The antibody Fv covered a largely helical face of L-rhamnose mutarotase from Pseudomonadota, along with a neighboring loop. Its heavy chain lay over a helix rich in glutamate and other polar side chains, while its light chain met the loop and a more hydrophobic patch beside it. All structures and binding effects here were computed, and none is an experimental measurement.

Target sequence: MKTFVRILDLKDDDRLIEEYKRHHKAVWPQVIQSLRKTGVIDMNIYAFGNRLVMLLATEDEYQPEDAFQQYLSFDPACVEWEEKMGQYQQPVPGAPPGAKWVSMECCFSLSDYQ

Starting Fv: VH: QVQLVQSGSELKKPGASVKVSCKASGYTFTDFMIHWVRQAPGQGLEWMGWISTESGEPTYADDFKGRFVFSLDTSVSTAYLQISSLKAEDTAVYYCARLLRLGYKGDYWGQGTLVTVSS VL: DIVMTQSPLSLPVTPGEPASISCKSSQSLLSLDFNINLLAWYLQKPGQSPQLLIYWASNRASGVPDRFSGSGSGTDFTLKISRVEAEDVGVYYCKQSLEGIAFGQGTKLEIK

Folding the sequences together gives this model.
Amino acid sequence: MKTFVRILDLKDDDRLIEEYKRHHKAVWPQVIQSLRKTGVIDMNIYAFGNRLVMLLATEDEYQPEDAFQQYLSFDPACVEWEEKMGQYQQPVPGAPPGAKWVSMECCFSLSDYQ
Amino acid sequence: QVQLVQSGSELKKPGASVKVSCKASGYTFTDFMIHWVRQAPGQGLEWMGWISTESGEPTYADDFKGRFVFSLDTSVSTAYLQISSLKAEDTAVYYCARLLRLGYKGDYWGQGTLVTVSS
Amino acid sequence: DIVMTQSPLSLPVTPGEPASISCKSSQSLLSLDFNINLLAWYLQKPGQSPQLLIYWASNRASGVPDRFSGSGSGTDFTLKISRVEAEDVGVYYCKQSLEGIAFGQGTKLEIK
Repeated sequence: MKTFVRILDLKDDDRLIEEYKRHHKAVWPQVIQSLRKTGVIDMNIYAFGNRLVMLLATEDEYQPEDAFQQYLSFDPACVEWEEKMGQYQQPVPGAPPGAKWVSMECCFSLSDYQ
Repeated sequence: QVQLVQSGSELKKPGASVKVSCKASGYTFTDFMIHWVRQAPGQGLEWMGWISTESGEPTYADDFKGRFVFSLDTSVSTAYLQISSLKAEDTAVYYCARLLRLGYKGDYWGQGTLVTVSS
Repeated sequence: DIVMTQSPLSLPVTPGEPASISCKSSQSLLSLDFNINLLAWYLQKPGQSPQLLIYWASNRASGVPDRFSGSGSGTDFTLKISRVEAEDVGVYYCKQSLEGIAFGQGTKLEIK
């Protein structure tokens, strides 16, 4: 099992933040199915203000460099979902050009110690 | 089926205003942004910007900040382009479109609205 | 802003011959999140709205004949027509959708 932590901002507007959260209580079934096909075991998205943190757990065979392209290819609904979500989102400060979700470096792991 | 149907052609004098409508059908209007694209006679396509149908927040390309205003009426699934203080160089076909930025489907264009500005 | 530069701007072609159109962007169009190039090709036939031909640089849209092909990545992209037909007349545009939208200047394809 692999784990990833990623960040993304929402536009800093309370109504848009609440609408984003509301849409994620009823995610389209085709999106869920396509995420699982890429090897995602679990995905949790947390919000503080307009900052989102995604905790992603995947199968060992999961290939992060190809996963989102595969996800978009499995069902056209995934492209539409990402376009819909794009109305709420903005890059985090310092994000590379073209990035949406930015991967975070793990800088401390307790399991490395006795 | 997804359709974008625009209002009819307009003939205007310099200094007047025009409001072009774009009525969407066949999908949930607030799910996708509406883009506006200009094409002057014999010229290429110019992206003017887009409006979030969820928030009503417009984003304008640099050359279109000023006299061009995007707006919505979500109760009738309609987007609007208003151009104030019309100039002869505003003579163009104006398209609304549902352009997918990621995309391989759902790219839908209105039929275009010719706005002619002449004295 | 991302600038899209097409060449040639005018392309007279004998029917049955191949055609090739270049599109260059001022920066890479590779989406880091999706690992895809956000480059599309459109055909605008006379008197019509633009029609999507190619998406993600190389994928044909539904209903597009297989004589149309797209290639390239990063900043350099090419649309090829293996055998030009009379119905292919019109103006071809590349479009980037990585940051906002920008179109190339257009390439007018004409039968000579």

Binder residues carry H: or L: for the heavy or light chain, and target residues have no prefix. Numbering is sequential along each chain.

## Mutant 1: L:D33K

L:D33K sharply decreased predicted affinity relative to the starting design. In CDR-L1, L:Asp33 had rested against Ala99 and Lys100 and hydrogen-bonded to the backbone of Lys100 and Trp101. The mutant could not be placed reliably on the target. Lysine cannot accept hydrogen bonds from backbone amides and would bring a positive charge near Lys100, either of which may have hurt.

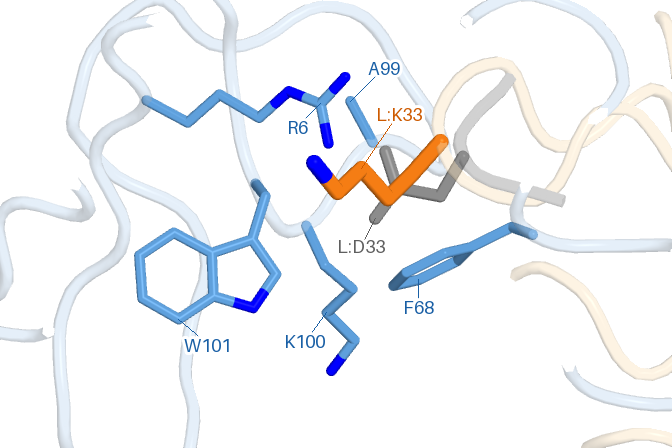
L:D33K is shown with the old side chain in gray, the new one in orange, and target residues including Ala99, Lys100 and Trp101 in blue. These views use one predicted model apiece and draw its polar contacts as dashes; the description keeps to bonds found in a majority of the models.

## Mutant 2: H:D31E + H:L100K + L:D33V

H:D31E + H:L100K + L:D33V underperformed the start by a wide margin in silico. Originally, H:Asp31 in CDR-H1 formed a salt bridge with Lys84, and H:Leu100 in CDR-H3 leaned on Glu83. No dependable binding mode emerged. Valine could not have supplied the side-chain hydrogen bonds of L:Asp33, but any of the three mutations may have contributed.

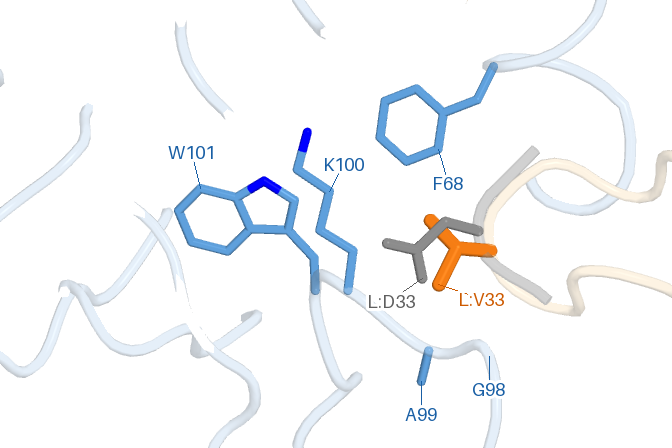
L:D33V is overlaid on the earlier design's pose, near target Ala99, Lys100 and Trp101.

## Mutant 3: H:T30V + H:L99N + L:D33G

H:T30V + H:L99N + L:D33G was predicted to diminish binding greatly. H:Thr30 had bonded to Gln87 through its backbone, which valine could in principle also do, and H:Leu99 had no consistent target contact. Removing the L:Asp33 side chain was therefore a plausible cause, though the mutant's placement was too uncertain to confirm it.

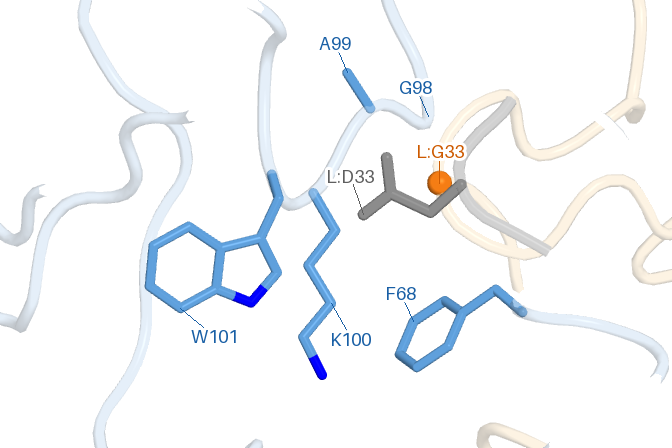
L:D33G appears beside the target loop from Gly98 to Trp101.

## Mutant 4: H:L100Y + L:N35S + L:L98S

Predicted affinity decreased with H:L100Y + L:N35S + L:L98S. The original residues had contacted Glu83, the Glu65 backbone and Gly98, respectively. Tyrosine may have been too bulky against the helix, or the serines too short to reach their partners. Without a trustworthy model of the complex, these remained guesses.

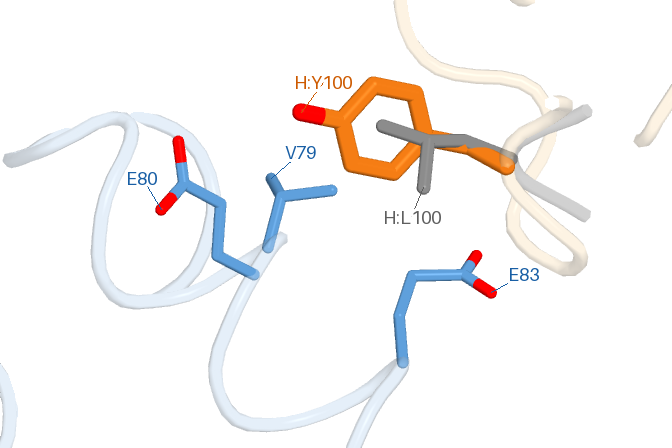
H:L100Y is drawn with target Val79, Glu80 and Glu83.

## Mutant 5: L:W56H

L:W56H badly underperformed the start in silico. L:Trp56 in CDR-L2 had packed against Leu72, and the histidine version found no convincing position on the target. A smaller, more polar ring probably covered that hydrophobic side chain less well.

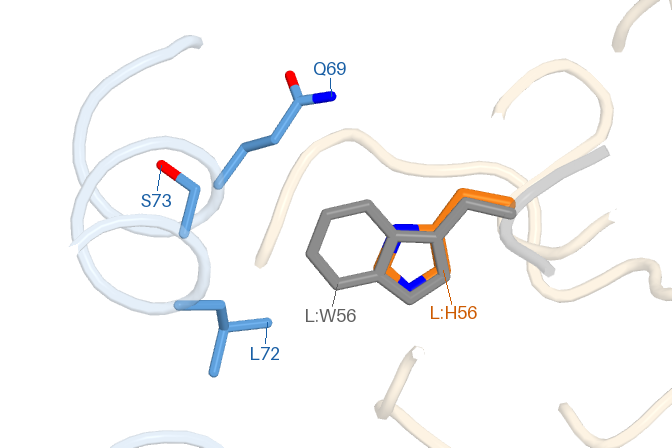
L:W56H is shown alongside target Gln69, Leu72 and Ser73.

## Mutant 6: L:L32S + L:D33V + L:E99N

L:L32S + L:D33V + L:E99N was predicted to diminish binding, so the start remained the running best. All three positions faced the target loop: L:Leu32 had lain against Pro96 and Ala99, L:Asp33 had held its backbone, and L:Glu99 had grazed Pro97 and Gly98. The new contacts could not be assigned with confidence, but a poorer fit to this loop seemed likely.

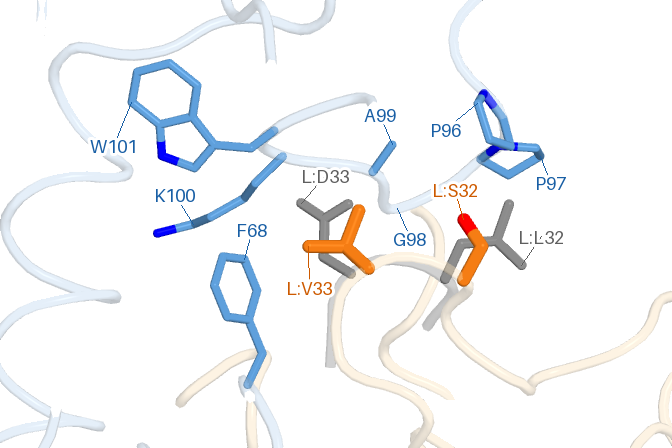
L:D33V and L:L32S are drawn with the target loop from Pro96 to Trp101.

## Mutant 7: H:F32H

H:F32H outperformed the start in silico and became the running best. H:Phe32 in CDR-H1 had packed against Glu80 and Glu83, whereas histidine kept only the Glu80 contact. Nearby, H:Met33 settled against Glu83, and H:Glu54 gained a hydrogen bond to His23 and a salt bridge with Lys84. H:Asp31 lost its own bridge to Lys84, and H:Thr30 its bond to Gln87. A polar ring plausibly suited the acidic surface better, although the benefit may have come through these rearrangements.

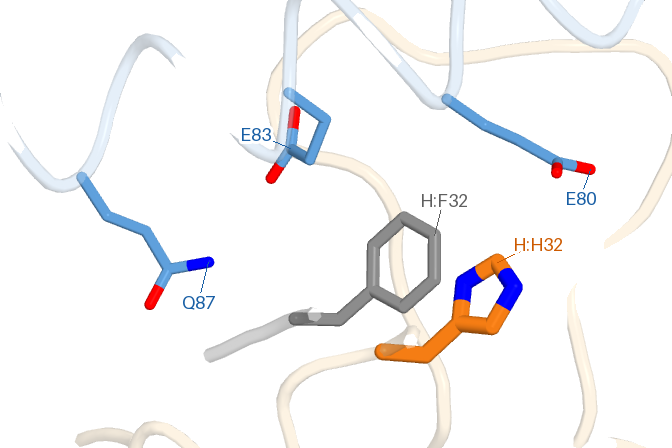
H:F32H appears with target Glu80, Glu83 and Gln87.

## Mutant 8: H:D31N + H:S52E + L:I36L

Adding H:D31N + H:S52E + L:I36L increased predicted affinity, and all three were carried forward. Where H:Asp31 had only brushed Lys84, asparagine hydrogen-bonded to Glu80 and Lys84, with backbone bonds to Lys84 and Gln87. Removing a negative charge near Glu80 may have allowed this closer fit.

In CDR-H2, H:Glu52 traded serine's hydrogen bond to Gln87 for packing there and a salt bridge with Lys11. L:Leu36 touched Gln69 as isoleucine had. Among other shifts, H:His32 gained a hydrogen bond to Glu80, while H:Glu54 lost the one to His23. No mutation could be credited individually.

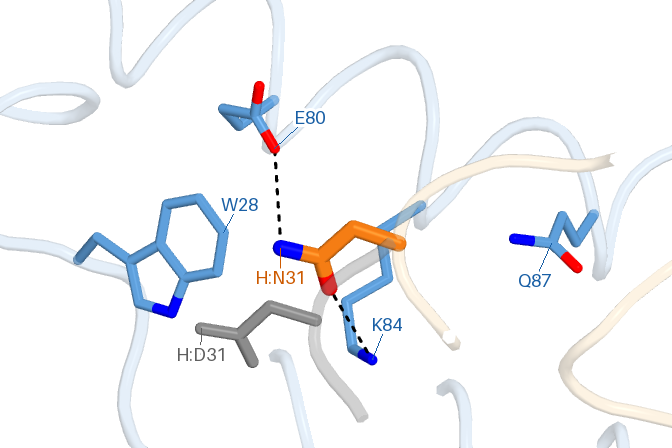
H:D31N is shown among target Trp28, Glu80, Lys84 and Gln87.

## Mutant 9: H:L100S + L:L32V + L:E99G

H:L100S + L:L32V + L:E99G was predicted to boost binding and became the running best. H:Leu100 had packed against Val79 and Glu83, whereas serine hydrogen-bonded to Glu83, and nearby H:Leu102 gained contact with Glu82 and Glu83. L:Val32 sat more firmly on Pro96 than leucine had, while L:Gly99 gave up glutamate's contact with Pro97. A small hydroxyl group is a sensible partner for a carboxylate, but the gain belonged to the set.

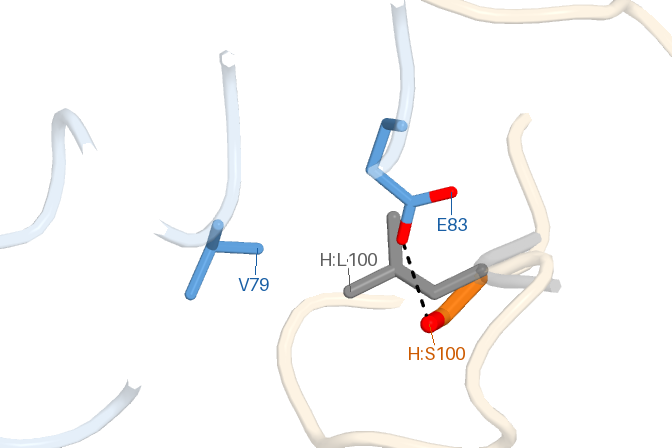
H:L100S is drawn next to target Val79 and Glu83.

## Mutant 10: H:M33E + H:E52D + L:G99E

With H:M33E + H:E52D + L:G99E, predicted affinity decreased steeply from that of mutant 9. Neither H:Met33 nor L:Gly99 had a stable target contact, but H:Glu52 had paired with Lys11. No reliable complex was obtained. The shorter aspartate may have missed Lys11, and H:Glu33 may have added unwelcome charge near the acidic helix. The effect of restoring L:Glu99 could not be separated out.

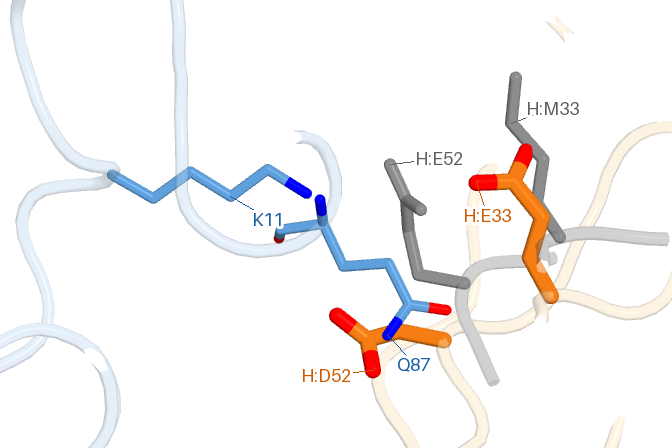
H:E52D and H:M33E appear with target Lys11 and Gln87.

## Mutant 11: H:S100Q

H:S100Q underperformed the running best in silico. Serine's hydrogen bond to Glu83 gave way to a glancing contact, and H:Asn31 lost its bonds to Glu80 and Gln87. New contacts elsewhere, including H:Asn31 against Trp28, apparently did not compensate. Glutamine was probably too long for this spot.

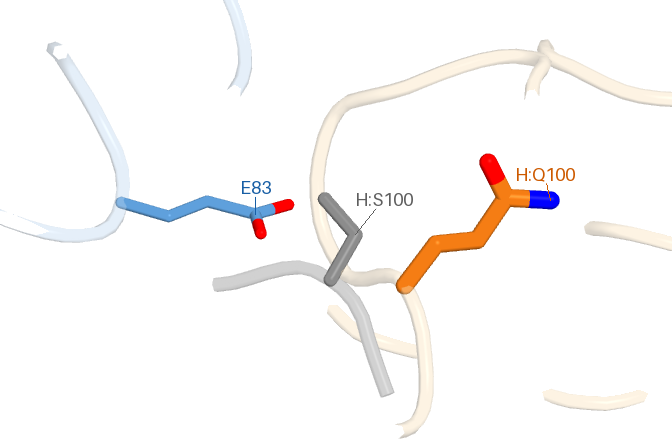
H:S100Q is shown beside target Glu83.

## Mutant 12: H:E52V + L:D33S + L:L98V

H:E52V + L:D33S + L:L98V was predicted to diminish binding and was not kept. H:Val52 still touched Gln87 but could not form a salt bridge with Lys11, and H:Glu57 lost its bridge to that lysine too. L:Ser33 hydrogen-bonded to the Lys100 and Trp101 backbone, while L:Val98 retained its packing and added a backbone bond to Gly98. Since the loop remained engaged, the lost charge pairing was the likeliest explanation, though it was not tested alone.

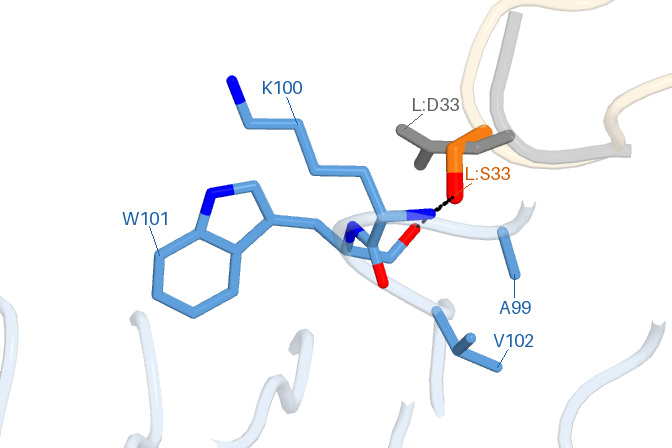
L:D33S is drawn with target Ala99, Lys100, Trp101 and Val102.

## Mutant 13: H:S100N

H:S100N decreased predicted affinity relative to the running best. Asparagine preserved the hydrogen bond to Glu83, so that bond alone did not explain serine's advantage. However, H:His32 lost its bond to Glu80, and H:Arg101 lost its bond to the Gly86 backbone and its packing against Gln87. The extra bulk may have displaced these neighbors.

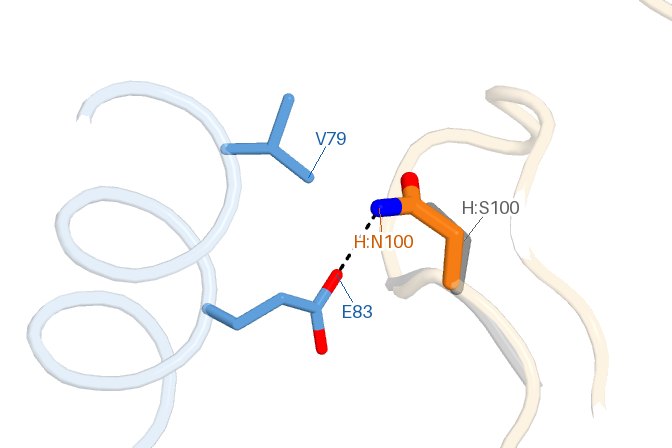
H:S100N appears near target Val79 and Glu83.

## Mutant 14: H:T53A + H:R101T + H:G106L

H:T53A + H:R101T + H:G106L severely underperformed the running best in silico. H:Thr53 had hydrogen-bonded to Gln87, and H:Arg101 had reached Gly86 and Gln87, so shortening both probably weakened that part of the interface. H:Gly106 had no persistent target contact, but leucine might have distorted CDR-H3. The mutant's orientation was too uncertain to distinguish these possibilities.

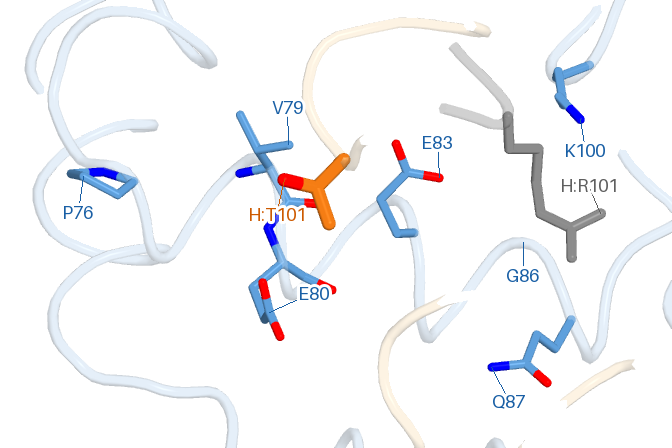
H:R101T is laid onto the earlier design's pose, with target residues including Glu83, Gly86 and Gln87.

## The resulting design and the target's preferences

Mutant 9 was the overall best, carrying H:D31N + H:F32H + H:S52E + H:L100S + L:L32V + L:I36L + L:E99G. It far outperformed the start in silico, although its interface was predicted with only moderate confidence.

Final Fv: VH: QVQLVQSGSELKKPGASVKVSCKASGYTFTNHMIHWVRQAPGQGLEWMGWIETESGEPTYADDFKGRFVFSLDTSVSTAYLQISSLKAEDTAVYYCARLSRLGYKGDYWGQGTLVTVSS VL: DIVMTQSPLSLPVTPGEPASISCKSSQSLLSVDFNLNLLAWYLQKPGQSPQLLIYWASNRASGVPDRFSGSGSGTDFTLKISRVEAEDVGVYYCKQSLGGIAFGQGTKLEIK

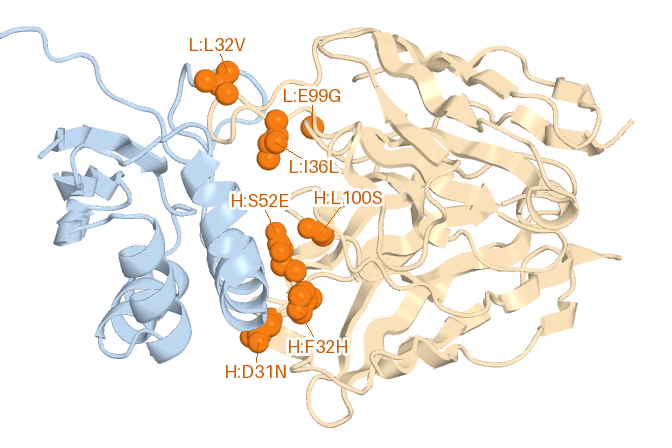
The whole final complex is shown with the target in pale blue, the binder in pale orange, and side chains that differ from the start as orange spheres.

Along the helix bearing Glu80, Glu83, Lys84 and Gln87, the predictions favored polar hydrogen-bonding partners: H:Asn31, H:His32 and a compact H:Ser100, which beat both asparagine and glutamine. The preferred design also kept H:Thr53 and H:Arg101 around Gln87 and placed its heavy-chain acids opposite lysines, with H:Glu52 and H:Glu57 at Lys11 and H:Glu54 at Lys84.

On the light chain, the predictions favored a large aromatic L:Trp56 over Leu72 and a short hydrogen-bond acceptor, L:Asp33, against the loop backbone at Trp101. They argued strongly against histidine at L:56 and lysine at L:33. Less directly, since the evidence came from combined mutations, they disfavored valine or glycine at L:33, bulky residues at H:100, and shortening or neutralizing H:Glu52.